Target, a bacterial 3-oxoacyl-ACP reductase: MSTTAWRKIGPASILNITSQAAFHGSTTGHAHYAASKAGLVAFSISLAREVAKQKINVNNIAVGIMDTAMIRKNIEQNPDYYVSRIPVGRVAQPHEIADIGVFMVSPKTSYMTGATLDVTGGMLMR

Starting minibinder, 66 residues: SPDEIVLAQLQELARIIREKVGDKPAVAVVISPSLESMSPEEDVKRNSEKLRKAADEFIEKLKNLQ

A model of the two together, with the target as the first chain:
């Protein structure tokens, strides 16, 4: 395949949003959920290899707990449960994780592909 | 359920990232789908197929840009 044909494909970025459960498994009895997320990570690494010469980056962000409307009531009802499980001692605000995602798809990360960034306040360390 | 809460968080994060990035055809933000079946085998297969389809469609869209 000529390099001229492939120059029109990239530069481009695919960001897959996944859960920390992909790496530490489920702590809530949902093993199939964790397996599904782990499978997506492995698949995305293979995809990254397939499209790298087309200047397409494929990366994952593995996220922990964010303060969103869906979970806010649970956090307010039992804040010690969440704080004790998060090494930085607090639940993330969505923008704290989103800004990392924006960086991951920016031109500044052109050398990063097949990577997973763990953004979990330390709930996942590896 | 815990799974529905996690999915909702991932969907909200994707929405925020897409909003901050804007309409840039060179960027795709993808999430795993929700638990659509109770079979672990079916969920793993379905998620892989959805990611492949999303990636193929994104790549095809990029090829059609001049």
């Amino acid at each position: 395949m000529s390099t001229t044909a492939w120059r029109k494909i990239g530069p481009a970025s695919i960001l897959n949003i996944t859960s920390q459960a992909a790496f530490h498994g489920s702590t809530t009895g949902h093993a199939h959920y964790a397996a599904s997320k782990a499978g997506l990570v492995a698949f995305s690494i293979s995809l990254a290899r397939e499209v790298a010469k087309q200047k397409i980056n494929v990366n994952n962000i593995a996220v922990g707990i964010m303060d969103t409307a869906m979970i806010r009531k649970n956090i307010e009802q039992n804040p010690d449960y969440y704080v004790s499980r998060i090494p930085v001692g607090r639940v993330a605000q969505p923008h704290e994780i989103a800004d990392i995602g924006v960086f991951m798809v920016s031109p500044k990360t052109s050398y990063m592909t097949g990577a997973t960034l763990d953004v979990t306040g330390g709930m996942l360390m590896r | 359920s815990p799974d529905e809460i996690v999915l909702a968080q991932l969907q909200e994060l994707a929405r925020i990232i897409r909003e901050k990035v804007g309409d840039k055809p060179a960027v795709a933000v993808v999430i795993s789908p929700s638990l659509e079946s109770m079979s672990p085998e079916e969920d793993v297969k379905r998620n892989s197929e959805k990611l492949r389809k999303a990636a193929d469609e994104f790549i095809e869209k990029l090829k059609n840009l001049q």

The site is a largely hydrophobic surface around the target strand running from Ala12 to Ser19. The binder's own strand pairs with it through the backbone of binder Ala26, Ala28 and Val30. On one side, the binder's first helix lies against target Met66, Met70, Ala98 and Val102. On the other, its second helix follows target Ser36, Phe43 and Leu47 toward Ile56.

All structures and binding effects described here are computed, and none is measured. Each design is compared with the template, the best design up to that point, beginning with the starting sequence.

K63E leaves predicted affinity about the same. Binder Lys63, near the end of the second helix, rests against target Ile9, and glutamate does likewise. This contact probably relies on the aliphatic part of the side chain and is indifferent to the charge at its tip. The template keeps lysine.

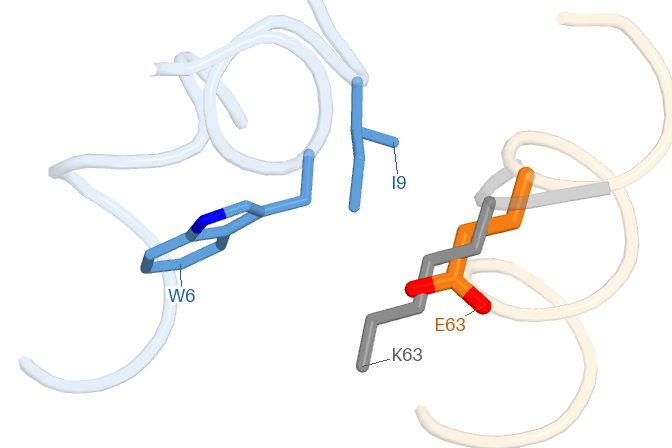
K63E near target Trp6 and Ile9, with the old side chain in gray, the new one in orange and target residues in blue. Dashes in these pictures mark polar contacts in a single prediction; the discussion ignores those that don't recur across predictions.

With V27I, predicted affinity rises. This binder strand position meets target Val105 before and after the change. Isoleucine keeps the β-branching that suits a strand and adds a carbon, which may fill the space beside Val105 better. Farther away, binder Phe58 gains target Ile56 and binder Ile59 gains target Gln54, while binder Leu62 and Lys63 lose contacts. This design becomes the template.

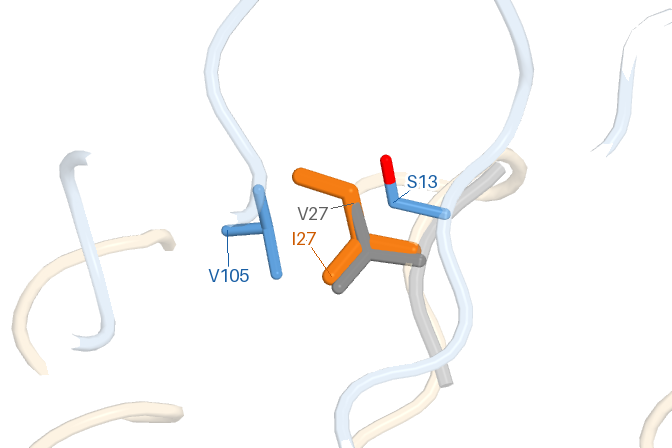
V27I beside target Ser13 and Val105.

P40L makes predicted binding much weaker. Binder Pro40, at the start of the second helix, touches target Tyr33 in the template, whereas leucine meets target Ala35. Binder Leu51 also loses target Asn16. Proline fits well in the first turn of a helix and restricts the backbone, so replacing it may loosen the way this helix is set against the target.

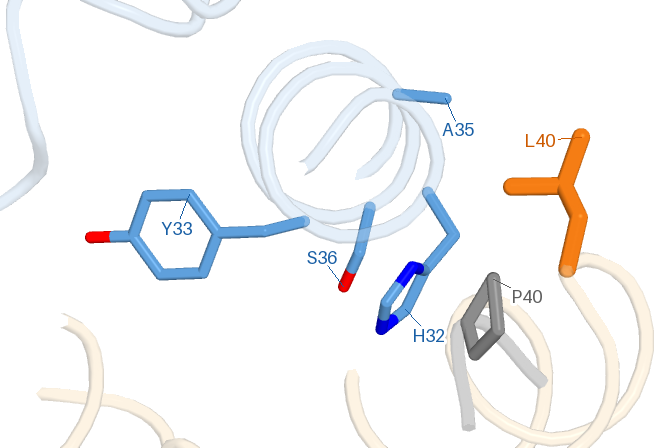
P40L with target His32, Tyr33, Ala35 and Ser36.

I5W/L51M underperforms in silico. In the binder's first helix, tryptophan keeps the contact of Ile5 with target Met70 and extends to target Ile71 and Tyr82. In the second helix, methionine keeps the contact of Leu51 with target Phe43 but loses target Asn16. A flexible methionine may fit less snugly than leucine, or the indole may be too bulky. The pairing leaves either change as a possible cause.

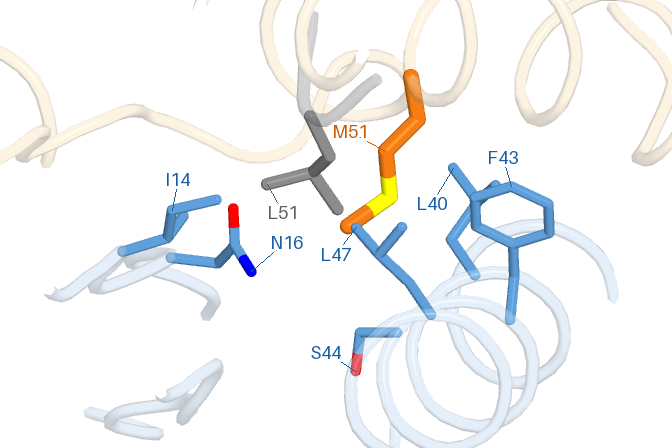
L51M among target Ile14, Asn16, Leu40, Phe43, Ser44 and Leu47.

Predicted affinity decreases with A26Q. Binder Ala26 sits in the loop just before the strand, touching target Ala12 and sharing a backbone hydrogen bond with target Ser13. Glutamine preserves both and finds no partner for its amide. Binder Leu51, Phe58 and Ile59 each give up a contact, but nothing at the changed position explains the decrease.

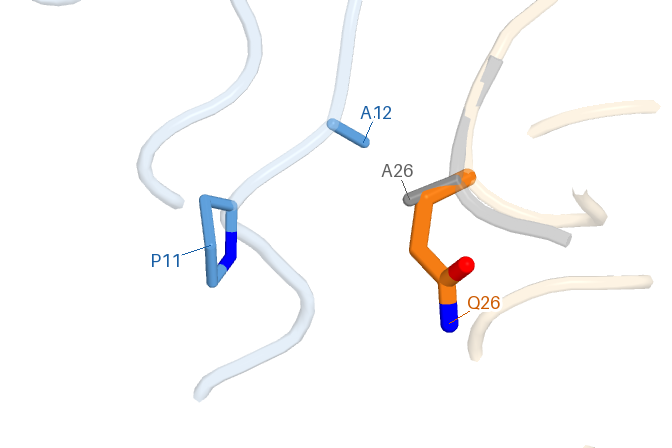
A26Q next to target Pro11 and Ala12.

For S48M, predicted affinity falls sharply. Binder Ser48 faces target Phe43 from the middle of the second helix, and methionine reaches target Gly39 and Leu40 as well. Meanwhile, binder Asn47 loses target Leu40 and binder Leu51 loses target Asn16. Helices can approach closely over a glycine, and a long side chain here probably wedges them apart despite touching more of the target.

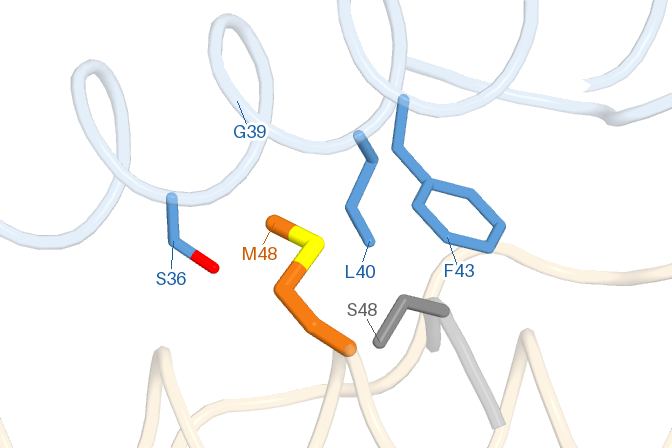
S48M facing target Ser36, Gly39, Leu40 and Phe43.

Q9Y underperforms by a wide margin in silico, and the binder can no longer be placed reliably on the target. In the template, Gln9 of the binder's first helix hydrogen-bonds to the backbone of target Met66. A rigid aromatic ring is unlikely to reproduce the geometry of that amide and may crowd the target loop, though the uncertain complex cannot confirm this.

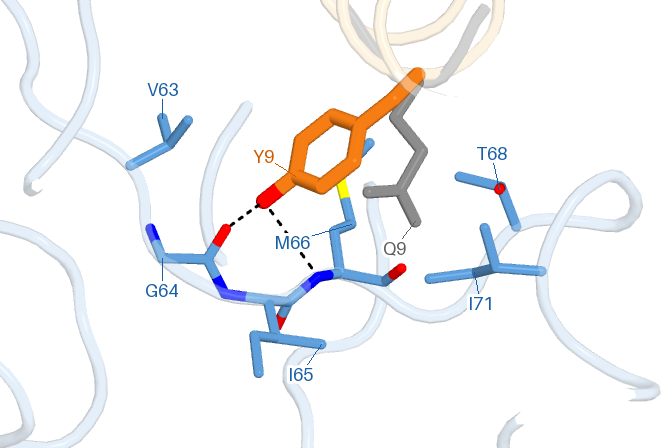
Q9Y by target Val63, Gly64, Ile65, Met66, Thr68 and Ile71.

A26M gives weaker predicted binding. Like alanine, methionine touches target Ala12 and keeps the backbone bond to target Ser13, so the extra hydrophobic length brings no new partner. Elsewhere, the hydrogen bond from binder Ser32 to target Asn16 disappears, as does the contact of binder Leu51 with that residue. A small shift in the pose may be responsible.

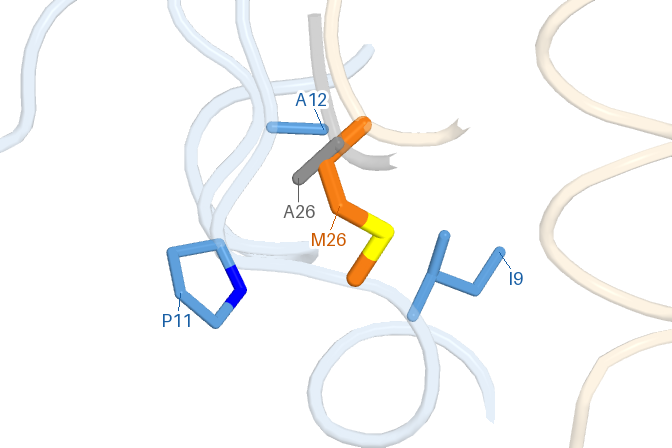
A26M near target Ile9, Pro11 and Ala12.

With L51F, predicted affinity falls. Binder Leu51 lies between the target's strand and helix, against Asn16 and Phe43. Phenylalanine keeps these and adds target Ile14 and Ser44, but farther along the binder helix, Phe58 loses target Ile56 and Ile59 loses target Gln54. The groove seems better sized for leucine than for an aromatic ring.

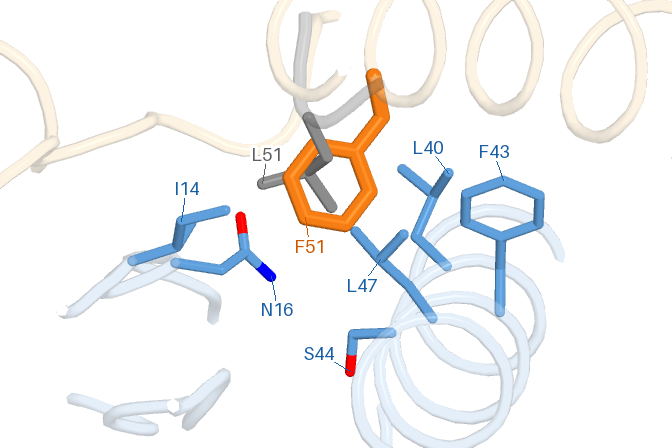
L51F among target Ile14, Asn16, Leu40, Phe43, Ser44 and Leu47.

I27V/R52K decreases predicted affinity. Valine still touches target Val105, but it undoes the earlier favorable change. In the binder's second helix, lysine keeps the contact of Arg52 with target Phe43 and loses its salt bridge to target Glu50, perhaps for lack of arginine's reach and forked guanidinium group. The return to valine could account for the decrease alone, so the value of the salt bridge stays uncertain.

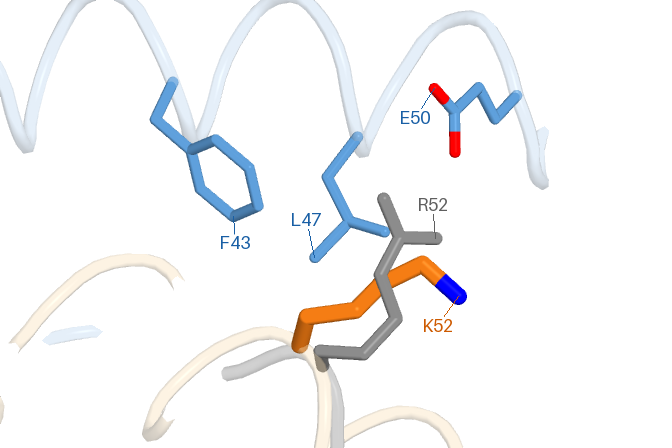
R52K with target Phe43, Leu47 and Glu50.

Predicted binding is far weaker for N47M. Binder Asn47, in the second helix, touches target Leu40, and so does methionine. A hydrophobic side chain would seem a good match for a leucine, yet it gains no further partner, and binder Phe58 and Ile59 again lose target Ile56 and Gln54. These contacts do not account for so large a drop.

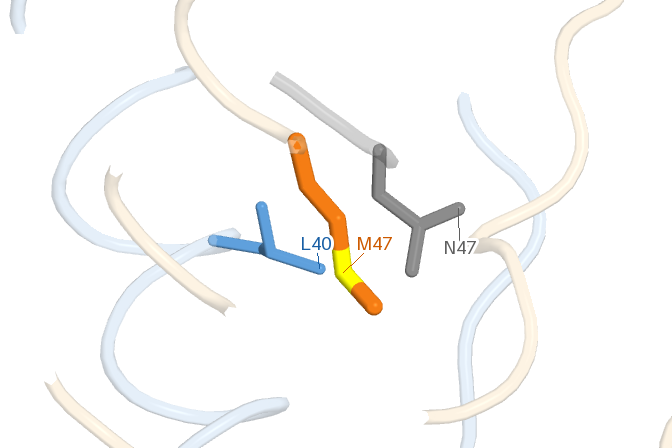
N47M against target Leu40.

F58N/I59R sends predicted affinity steeply down and leaves no trustworthy model of the complex. In the template, binder Phe58 covers target Ala12, Ile14 and Ile56, while binder Ile59 meets target Gln54 and Ile56. Putting an amide and a charge over this mostly nonpolar patch probably removes an anchor for the second helix, although the share of each change is unknown.

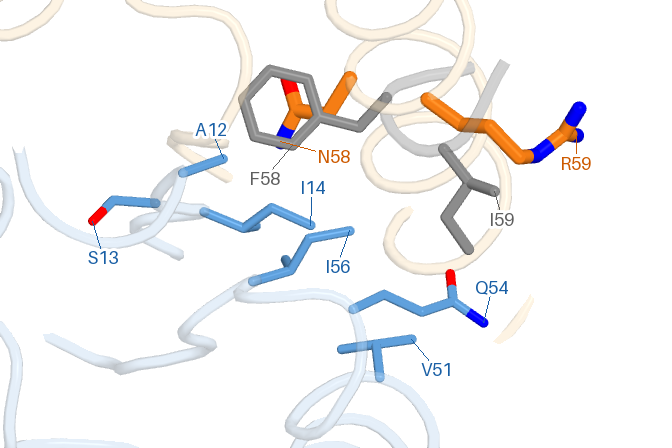
F58N/I59R laid onto the template's pose, with target Ala12, Ser13, Ile14, Val51, Gln54 and Ile56.

F58L outperforms the template in silico. Leucine keeps target Ile14 and Ile56 and, in this model, lets go of target Ala12. In the first helix, binder Ile17 gains target Leu15. Position 58 stays hydrophobic while becoming smaller, which may let the binder settle more comfortably over the target strand. Leu58 joins Ile27 in the template.

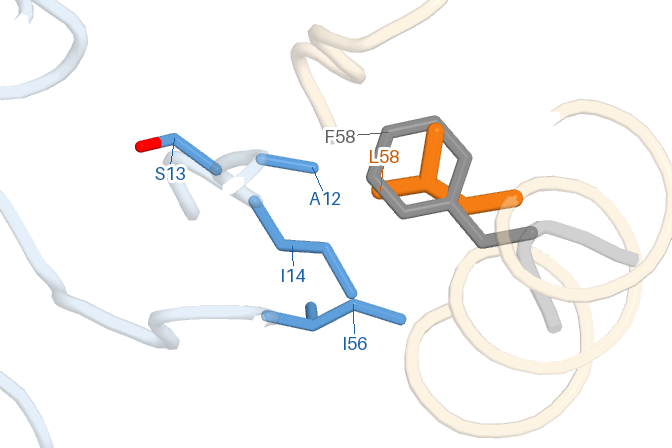
F58L over target Ala12, Ser13, Ile14 and Ile56.

Predicted affinity decreases with A54R. Binder Ala54, in the second helix, only grazes target Ile14, and arginine makes no consistent contact with the target. Binder Ile17 also trades target Leu15 for Gly101. The long, charged side chain may disturb nearby packing, but the contacts offer no clear explanation.

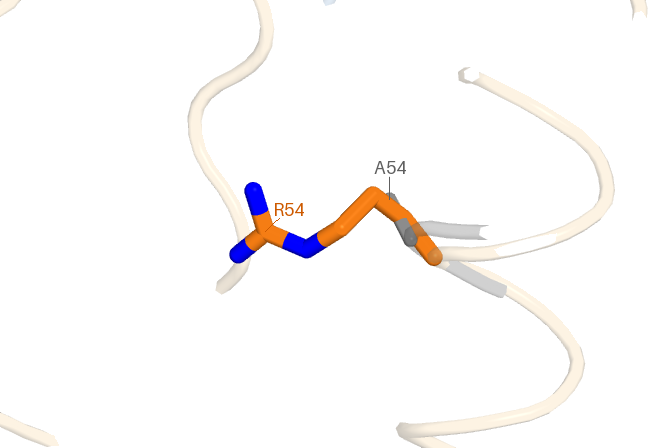
A54R, with no target residue close enough to be drawn.

L35F/D43N makes predicted binding stronger. In the template, neither binder Leu35, in the loop after the strand, nor Asp43, in the second helix, holds a stable target contact. Phenylalanine just brushes target His32, while asparagine rests against target Ser36 and hydrogen-bonds to it. Binder Glu36 also gains a hydrogen bond to target Ser26, and binder Ile31 meets target Ile17. A neutral amide is cheaper to bury than a carboxylate, which offers one explanation, but neither change is tested alone. Both enter the template.

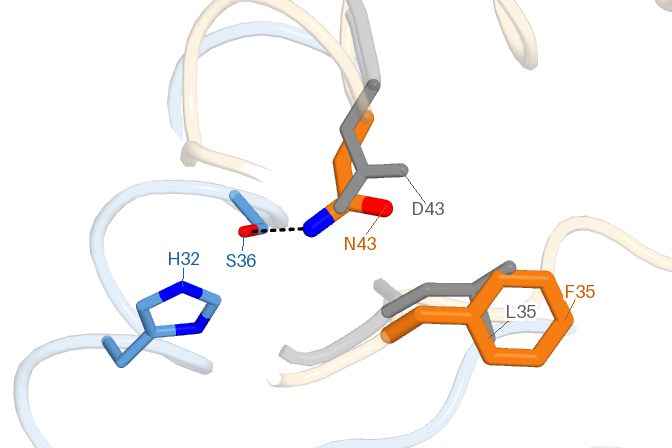
L35F/D43N near target His32 and Ser36.

With V29H/L51G, predicted affinity falls a long way. Binder Val29, on the strand, contacts target Ile17, whereas histidine shows only a backbone hydrogen bond to target Leu15. Glycine gives up the packing of binder Leu51 against target Asn16 and Phe43, leaving faint contacts with Ile14, Phe43 and Leu47. Binder Ile5, Val6 and Gln9 also come away from target Phe23. Both changes remove central hydrophobic side chains, and glycine tends to destabilize a helix, so either or both may be responsible.

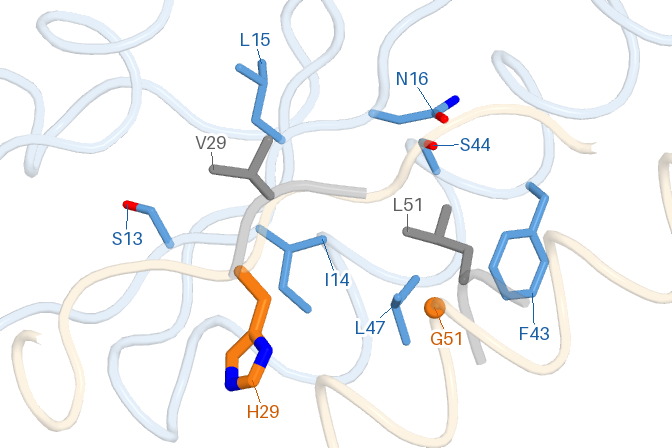
V29H/L51G with target Ser13, Ile14, Leu15, Asn16, Phe43, Ser44 and Leu47.

Predicted affinity holds roughly level with A26E. Glutamate keeps the contact with target Ala12 and the backbone bond to target Ser13, and binder Leu62 picks up target Trp6. Since glutamate is about as large as glutamine, size alone cannot explain the earlier losses at this position, although the template has changed since then. Ala26 stays.

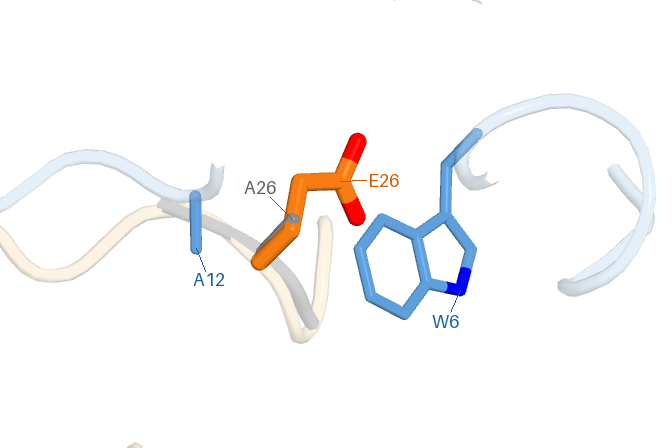
A26E near target Trp6 and Ala12.

S32G strongly underperforms in silico. Binder Ser32, just past the strand, hydrogen-bonds to target Asn16 and makes backbone bonds with target Ile17 and Thr18. Glycine keeps the Ile17 bond and finds target Lys37, but loses Asn16 and Thr18. The first helix also parts from target Phe23. Removing the hydroxyl and freeing the backbone probably loosens the end of the strand pairing.

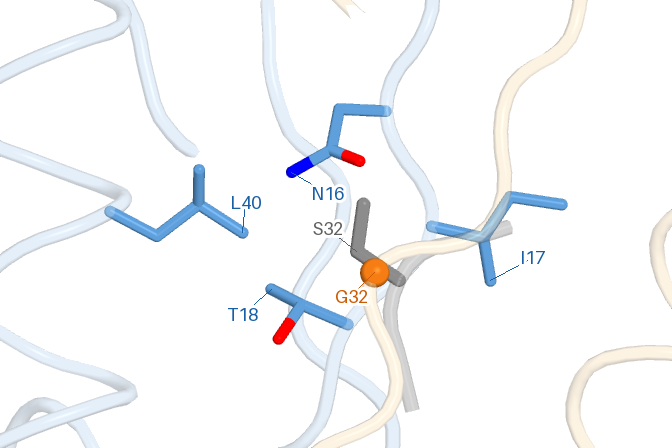
S32G beside target Asn16, Ile17, Thr18 and Leu40.

V44A has little effect on predicted affinity. Binder Val44, in the second helix, touches target Ser36 and Gly39, and alanine retains only Gly39. Alanine's preference for helices may offset the lost packing. Binder Leu58 and Ile59 also lose target Ile56 and Gln54, respectively, so similar losses in earlier designs need not have caused their outcomes. The template keeps valine.

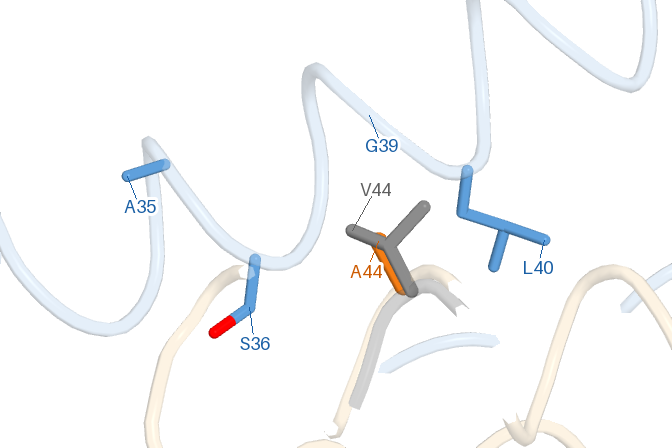
V44A facing target Ala35, Ser36, Gly39 and Leu40.

The best design overall carries V27I/L35F/D43N/F58L. Its predicted binding is much stronger than that of the starting design, and its interface is modelled with confidence.

Final sequence: SPDEIVLAQLQELARIIREKVGDKPAIAVVISPSFESMSPEENVKRNSEKLRKAADELIEKLKNLQ

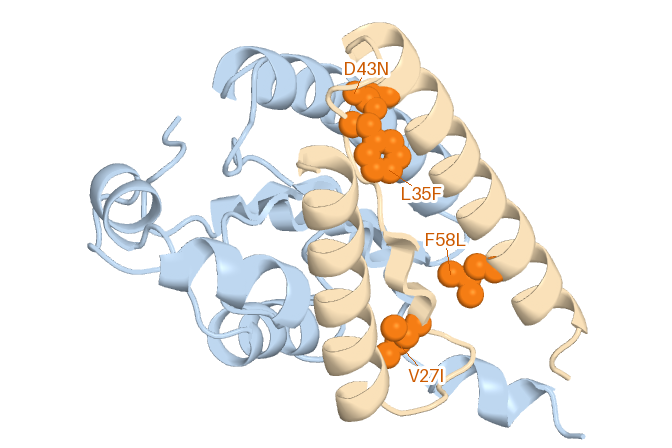
The final complex, with the target in pale blue, the binder in pale orange and the side chains that differ from the start as orange spheres.

For this target, the predictions favor a binder strand paired with target Ser13, Leu15 and Ile17 and flanked by helices with well-fitted aliphatic side chains. On the binder, that means isoleucine at 27 against target Val105, leucine at 51 against target Asn16 and Phe43, and leucine at 58 over target Ile14 and Ile56. Binder Val29 and Ile59 also make hydrophobic contacts, though they are changed only in pairs. Binder Leu10, Leu13, Ile16 and Ile17 seat the first helix in the model but are untested.

The favored polar residues on the binder are Gln9, bonded to the backbone of target Met66, and Ser32, bonded to target Asn16. Asn43, which reaches target Ser36, is supported only together with Phe35, and the salt bridge from Arg52 to target Glu50 is plausible but unproven. Along the second helix, the predictions prefer proline at 40, asparagine at 47, a small residue such as serine at 48 and alanine at 54. Alanine at 44 and glutamate at 26 or 63 are tolerated without gain.

The predictions argue against aromatic rings at binder positions 9 and 51, methionine at 47 or 48, glutamine or methionine at 26, glycine at 32, and a polar pair at 58 and 59. Larger side chains that touch more of this target repeatedly come with lower predicted affinity, so fit appears to matter more than reach.